# Reading a minibinder interface with a Vibrio ribosome recycling factor

The target is ribosome recycling factor from Vibrio, possibly just one domain of it.

Target sequence: MLSVQLNSFVHRVADKQHVLSLVQACGVSLKRIRRSRHWLLSGEEQNLRQLHQQLSADYYWIQLAIEKQLPAPKATPAEVIAQHPGISALALVDMCGCSLSEARQAIDLAEGFE

Its site combines a polar stretch with a more hydrophobic helical patch. The binder is a helical miniprotein of 91 residues.

Starting design: GGEEEEEEEEEEAGMSEEERREMRAMRRLFAEYSSRRGIEELAAMSEGEREAFFRRQARRNPPRVMKIFKEDAMENVENYLAQQRRRAAAQ

Initially, binder helix 2 lies against target H11 and R12, and helix 3 against target Y60, W61 and L64. Binder helix 5 spans the site, from target N7, S8, R12 and R37 to Y60, L64 and E67.

All structures and binding effects here come from computational prediction, not laboratory measurement. Every replacement is in the binder, and each mutant is built from and compared with the reference, the best design so far.

## E8->Y

In the computational model, does E8->Y tighten or loosen the complex?

Prediction: Neither; it is about the same. In this pose, neither glutamate nor tyrosine at this helix 1 position keeps steady contact with the target, so the ring apparently has nothing to add. The starting design remains the reference.

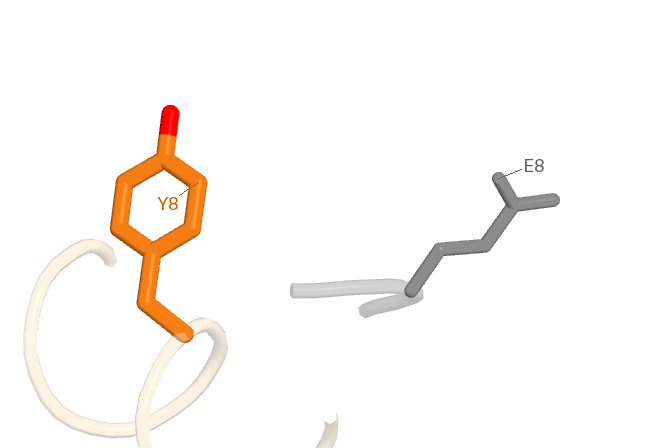
E8->Y, with the old binder laid onto the new pose and no target residue near enough to draw; close-ups show old side chains gray, new ones orange and target residues blue. In every panel, a dashed line is a polar contact in that particular model; some don't hold up in repeat predictions, and the text doesn't count them.

## E9->D

Does E9->D improve complementarity at the interface?

Prediction: No, binding is essentially unchanged. Aspartate keeps the charge on a shorter side chain, and neither version of this helix 1 residue engages the target consistently. The reference stays.

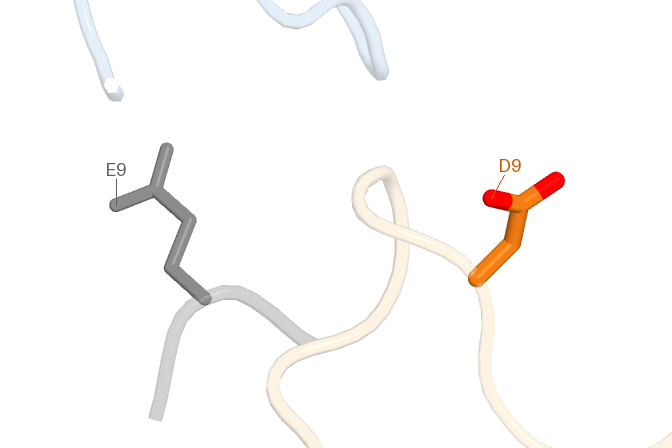
E9->D, with the old binder laid onto the new pose and no target residue within drawing range.

## N76->D

Is binding preserved, improved or reduced following N76->D?

Prediction: Improved. In helix 5, the asparagine's hydrogen bond to target R12 becomes a salt bridge. Binder S34 gains hydrogen bonds to target R12 and the W61 backbone, while binder D72 gives up its R12 contacts. Aspartate likely suits this spot because it offers the arginine an opposite charge at the same reach. This mutant becomes the reference.

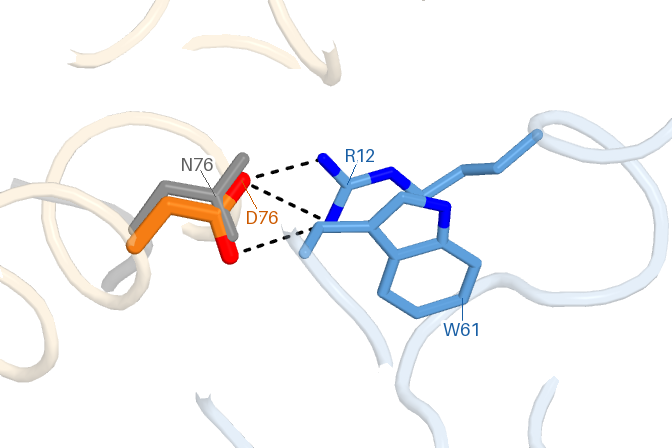
N76->D with target R12 and W61.

## R36->I and E75->A

True or false: the mutant with R36->I and E75->A binds less tightly than the reference.

Prediction: True, it binds less tightly. Isoleucine in helix 3 rests against target Y60, as arginine does, but alanine in helix 5 cannot make the glutamate's hydrogen bond to target N7. That loss may outweigh a contact gained between binder R27 and target H11, although neither replacement is tested alone. Both are dropped.

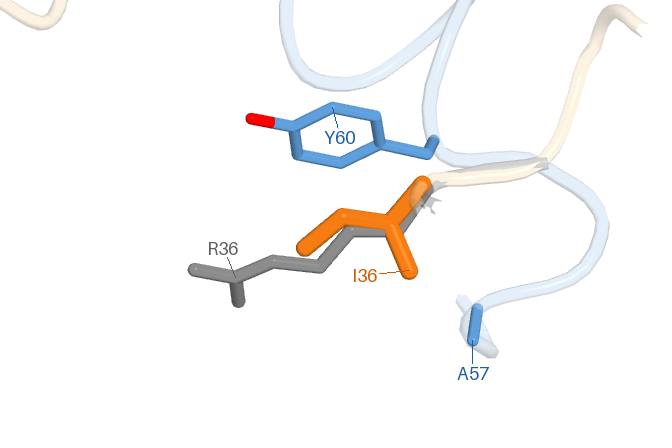
R36->I with target A57 and Y60.

## F30->Q and Y80->K

Do F30->Q and Y80->K together tighten or loosen the modelled complex?

Prediction: They tighten it. In helix 2, phenylalanine lies against target H11 and R12; glutamine leaves H11 but keeps R12 and hydrogen-bonds to it. In helix 5, lysine retains the tyrosine's packing on target Y60 and L64 and adds a hydrogen bond to Y60. Binder R27 also settles against target H11.

Both new side chains combine a packing stem with a polar tip, which plausibly suits these partners, but the credit cannot be divided. Both join D76 in the new reference.

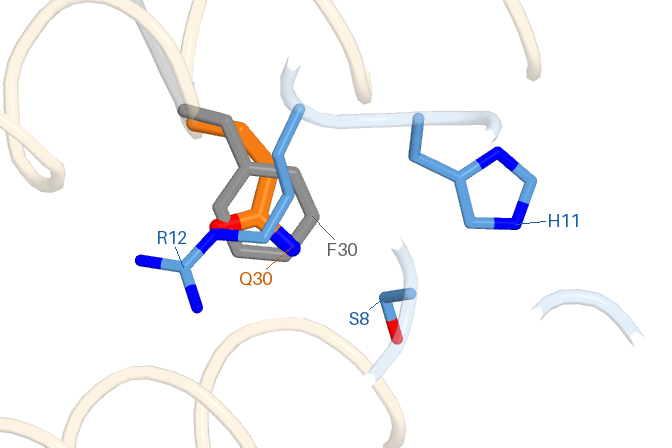
F30->Q with target S8, H11 and R12.

## E5->R and R27->K

Do E5->R and R27->K improve the fit to the target?

Prediction: No, binding stays about level. Binder E5 in helix 1 only grazes target K16 and Q17, and arginine there finds no lasting partner. In helix 2, K27 leans on target H11 as R27 does, suggesting that either long stem serves. Neither replacement is kept.

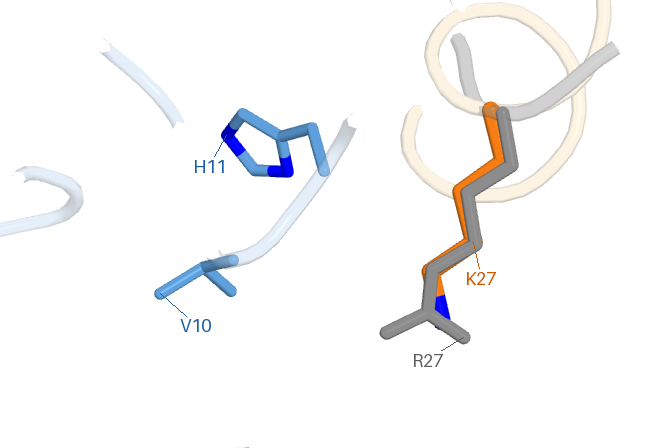
R27->K with target V10 and H11.

## E8->D and M26->K

Is binding preserved, improved or reduced following E8->D and M26->K?

Prediction: Greatly reduced. In the current reference, binder E8 forms a salt bridge with target K16; the shorter aspartate merely brushes target V10. Lysine in helix 2 keeps the methionine's contact with target H11, but brings positive charge near a basic stretch. Binder E11 also loses its salt bridge to target R32, and binder Q30 its hydrogen bond to R12. Either replacement could be responsible, and both are discarded.

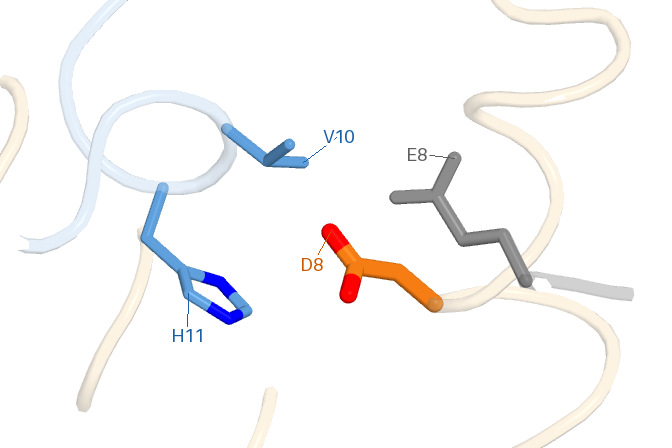
E8->D with target V10 and H11, the old binder laid onto the new pose.

## K80->L and R86->K

True or false: K80->L with R86->K weakens binding.

Prediction: True, binding weakens. Both lie in helix 5. Leucine still covers target Y60 and L64 but cannot hydrogen-bond to Y60. K86 only skims target E67 and L70, where arginine forms a salt bridge with E67. Binder N79 and Q83 also slip off target L64, and Q83 loses its bond to Y60. Keeping greasiness or charge seems insufficient without the polar pairings. The reference holds.

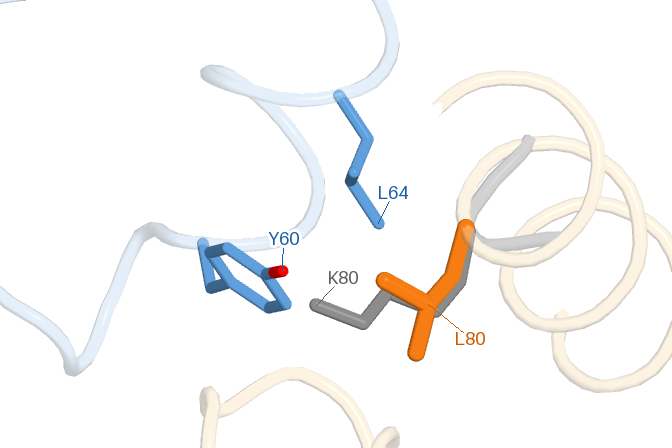
K80->L with target Y60 and L64.

## I39->Q and K80->E

In the model, do I39->Q and K80->E tighten or loosen the complex?

Prediction: They loosen it considerably. Binder I39 in helix 3 nestles against target Y60, W61 and L64, whereas glutamine reaches only Y60. E80 keeps the hydrogen bond to Y60 but also leaves L64. Binder R87 takes over from R86 in pairing with target E67, and binder Q83 loses its Y60 bond. Uncovering the hydrophobic patch is a likely cost, perhaps from both replacements. Neither is carried forward.

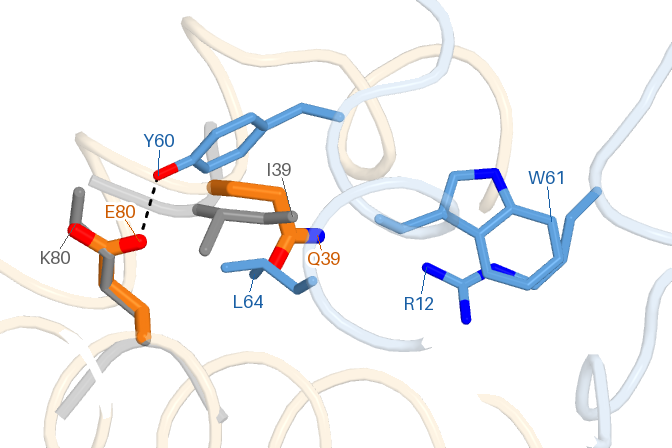
I39->Q and K80->E with target R12, Y60, W61 and L64.

## Y33->K and D76->E

Do Y33->K and D76->E make the surfaces more complementary?

Prediction: No, binding is far worse. In the reference, binder Y33 in helix 2 lightly touches target R12, and D76 forms a salt bridge with it. The mutant has no reliable pose, so its contacts are unknown. Lysine might repel the arginine, or glutamate might be too long for the pairing. The reference is retained.

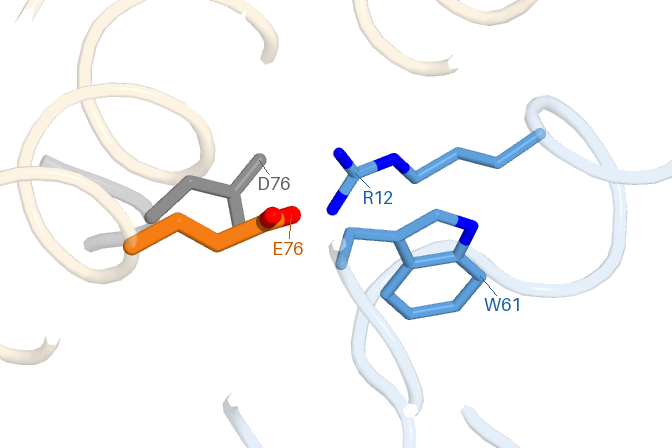
D76->E with target R12 and W61, the mutant laid onto the earlier design's pose.

## R27->Q and S35->A

Is binding preserved, improved or reduced following R27->Q and S35->A?

Prediction: Roughly preserved. Q27 has only a faint contact with target H11, where arginine packs against it. Binder S35, in the loop after helix 2, grazes target A57, D58 and Y60, while alanine settles against D58. These shifts may be minor or may offset each other. Neither replacement is adopted.

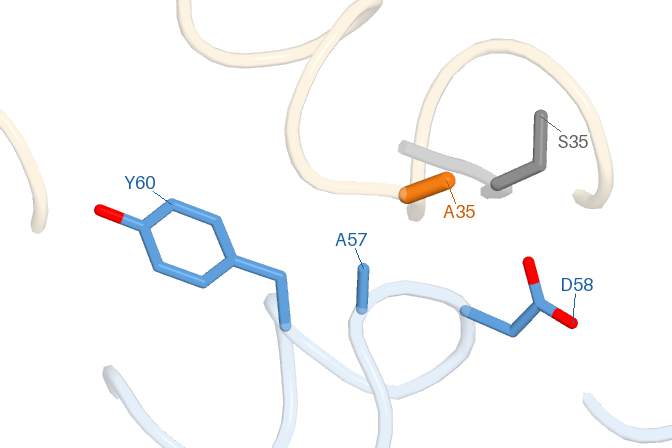
S35->A with target A57, D58 and Y60.

## E40->N

True or false: the E40->N mutant binds less tightly than the reference.

Prediction: False; binding is roughly equal. Both glutamate and asparagine at this helix 3 position sit at the fringe of target Y60, so the charge appears to matter little. The reference stays.

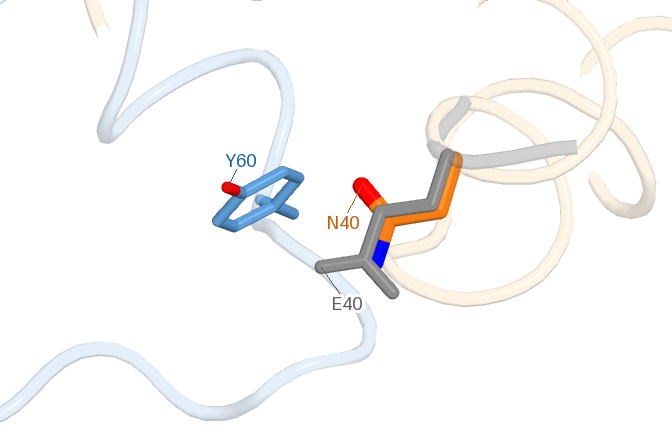
E40->N with target Y60.

## E7->D and R27->K

Do E7->D and R27->K tighten or loosen the computed complex?

Prediction: They loosen it. Binder E7 in helix 1 rests against target R32, whereas the shorter aspartate holds no steady contact. K27 maintains the packing on target H11. Because R27->K is tolerated alongside E5->R, suspicion falls on E7->D, though it is never tested alone. Both are left behind.

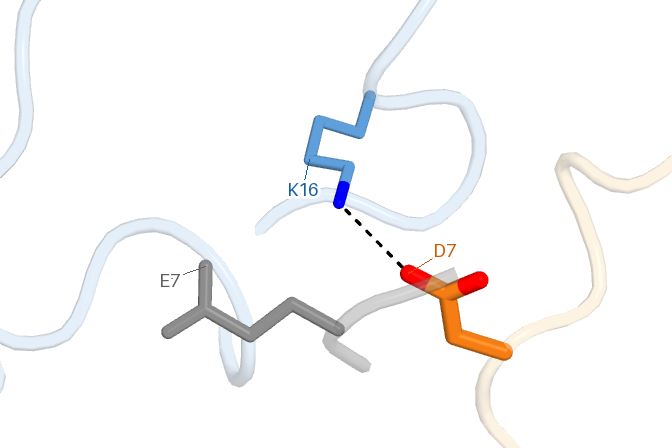
E7->D with target K16, the old binder laid onto the new pose.

## S35->F and E40->Y

Do S35->F and E40->Y improve complementarity at the interface?

Prediction: No, binding worsens. Phenylalanine turns the serine's light contacts into packing on target D58, while tyrosine, like glutamate, hardly meets target Y60. Binder D72 and R86 gain packing on target R12 and E67, respectively, but binder R27 leaves target H11, and binder R36 loses its backbone hydrogen bond to target A57. The added bulk may displace the loop. The reference is unchanged.

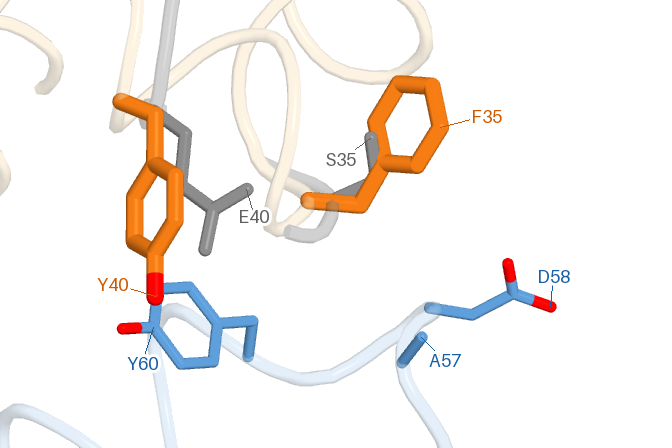
S35->F and E40->Y with target A57, D58 and Y60.

## I68->D and D72->W

Is binding preserved, improved or reduced following I68->D and D72->W?

Prediction: Sharply reduced. In helix 5 of the reference, I68 lies against target R37 and D72 hydrogen-bonds to target S8. The mutant cannot be placed with confidence, so any explanation is tentative: aspartate may forfeit the isoleucine's nonpolar packing, and tryptophan may crowd a small polar site. Neither is kept.

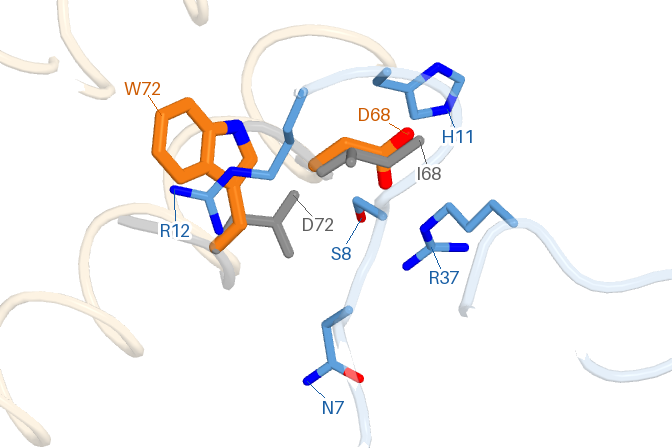
I68->D and D72->W with target N7, S8, H11, R12 and R37, the mutant laid onto the earlier design's pose.

## E11->D and D72->E

True or false: E11->D with D72->E lowers affinity for the target.

Prediction: True, and by a wide margin. Shortening binder E11 in helix 1 removes its salt bridge to target R32. E72 keeps the bond to target S8 and adds packing and a salt bridge with R12. Yet binder Q30 loses its hydrogen bond to R12, and binder M26 and R27 leave target H11. Even replacements that conserve charge can apparently unsettle neighboring contacts. The reference stands.

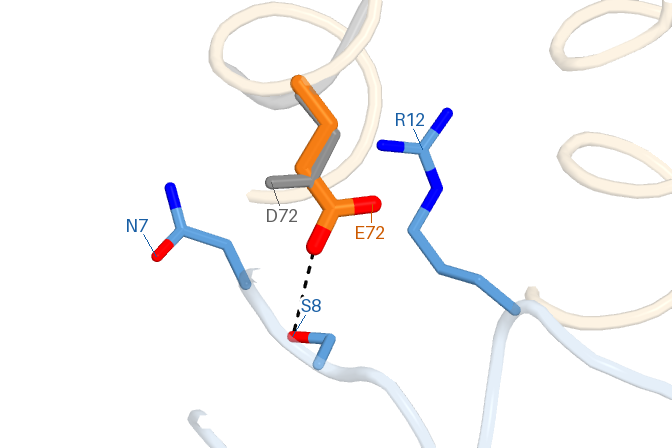
D72->E with target N7, S8 and R12.

## R36->Y

In the model, does R36->Y tighten or loosen the complex?

Prediction: Neither; it is practically unchanged. Tyrosine preserves the backbone hydrogen bond to target A57 and the packing on Y60, adding some against A57. Arginine, isoleucine and tyrosine all reach Y60 from here, so this contact seems undemanding about the side chain. R36 is retained.

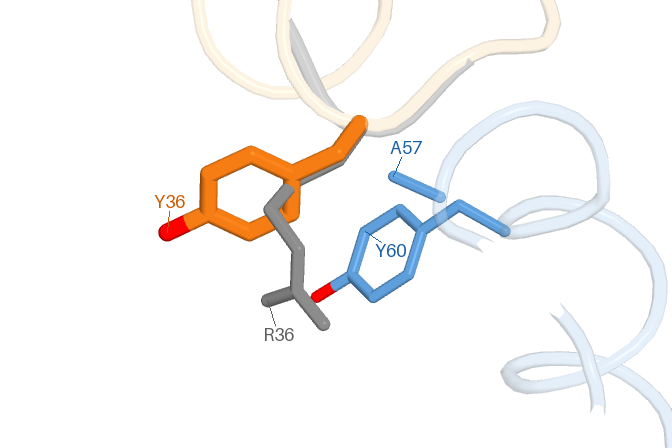
R36->Y with target A57 and Y60, the old binder laid onto the new pose.

## Q30->E and Q83->L

Do Q30->E and Q83->L improve the fit to the target?

Prediction: No, binding worsens markedly. E30 trades a hydrogen bond to target R12 for a salt bridge. In helix 5, L83 keeps the glutamine's packing on target L64 and E67 but sacrifices its hydrogen bonds to Y60 and E67.

Binder D72, N79 and R86 gain contacts with target R12, K68 and the E67 backbone, respectively. However, R86 loses its salt bridge to E67, binder K80 its packing on target Y60, and binder R36 its bond to target A57. The disrupted network around Y60 may be the cost, or E30 may crowd negative charge beside binder D76. Neither replacement is kept.

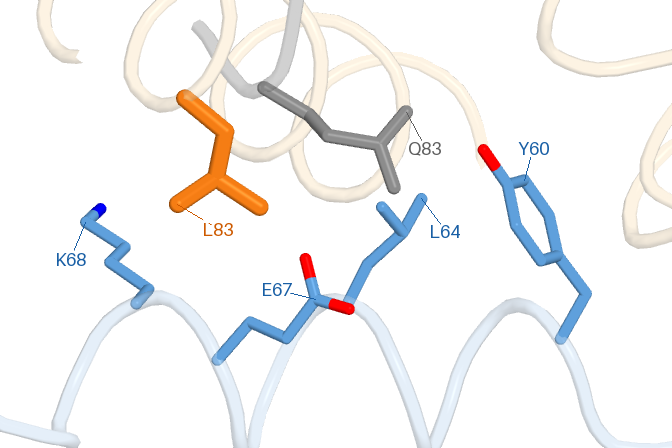
Q83->L with target Y60, L64, E67 and K68.

## The resulting design

The best design carries N76->D, F30->Q and Y80->K. It is predicted to bind far better than the starting design, with a confidently modelled interface.

Final sequence: GGEEEEEEEEEEAGMSEEERREMRAMRRLQAEYSSRRGIEELAAMSEGEREAFFRRQARRNPPRVMKIFKEDAMEDVENKLAQQRRRAAAQ

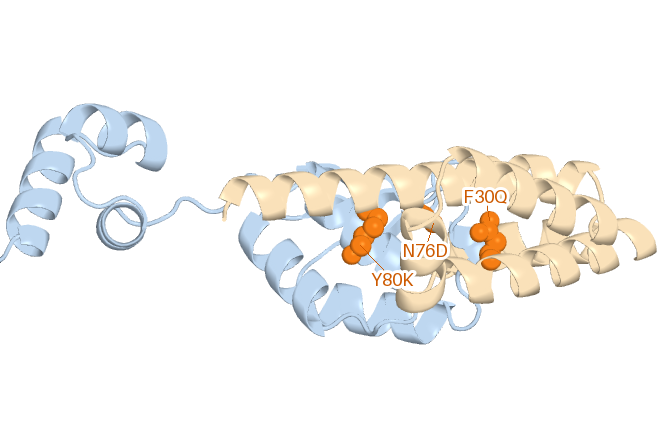
The whole final complex, with the target pale blue, the binder pale orange and side chains that differ from the start as orange spheres.

## What does this target want from a binder?

Around target R12, the predictions favor aspartate at binder position 76, the only gain traced to a single replacement, with neutral hydrogen-bonding partners at Q30 and S34. Nearby, binder M23, M26 and R27 cover target H11, binder I68 lies on target R37, and binder D72 and E75 bond to target S8 and N7.

On target Y60, W61 and L64, they favor a hydrophobic residue at binder position 39, flanked by side chains that both pack and hydrogen-bond, as K80 and Q83 do. Binder R86 supplies a salt bridge to target E67. In helix 1, glutamates at 7, 8 and 11 appear to have the reach needed for target R32 and K16.

The predictions argue against shortening those glutamates, lengthening the aspartates at 72 and 76, placing leucine at 80 or 83, or adding rings at 35 and 40, though these cautions all come from paired replacements. Binder positions 5, 9, 27 and 36 tolerate some change, as do 35 and 40 with small side chains. Overall, the models favor charges placed at the right reach, and a new salt bridge is no assurance of better predicted binding when neighboring contacts are lost.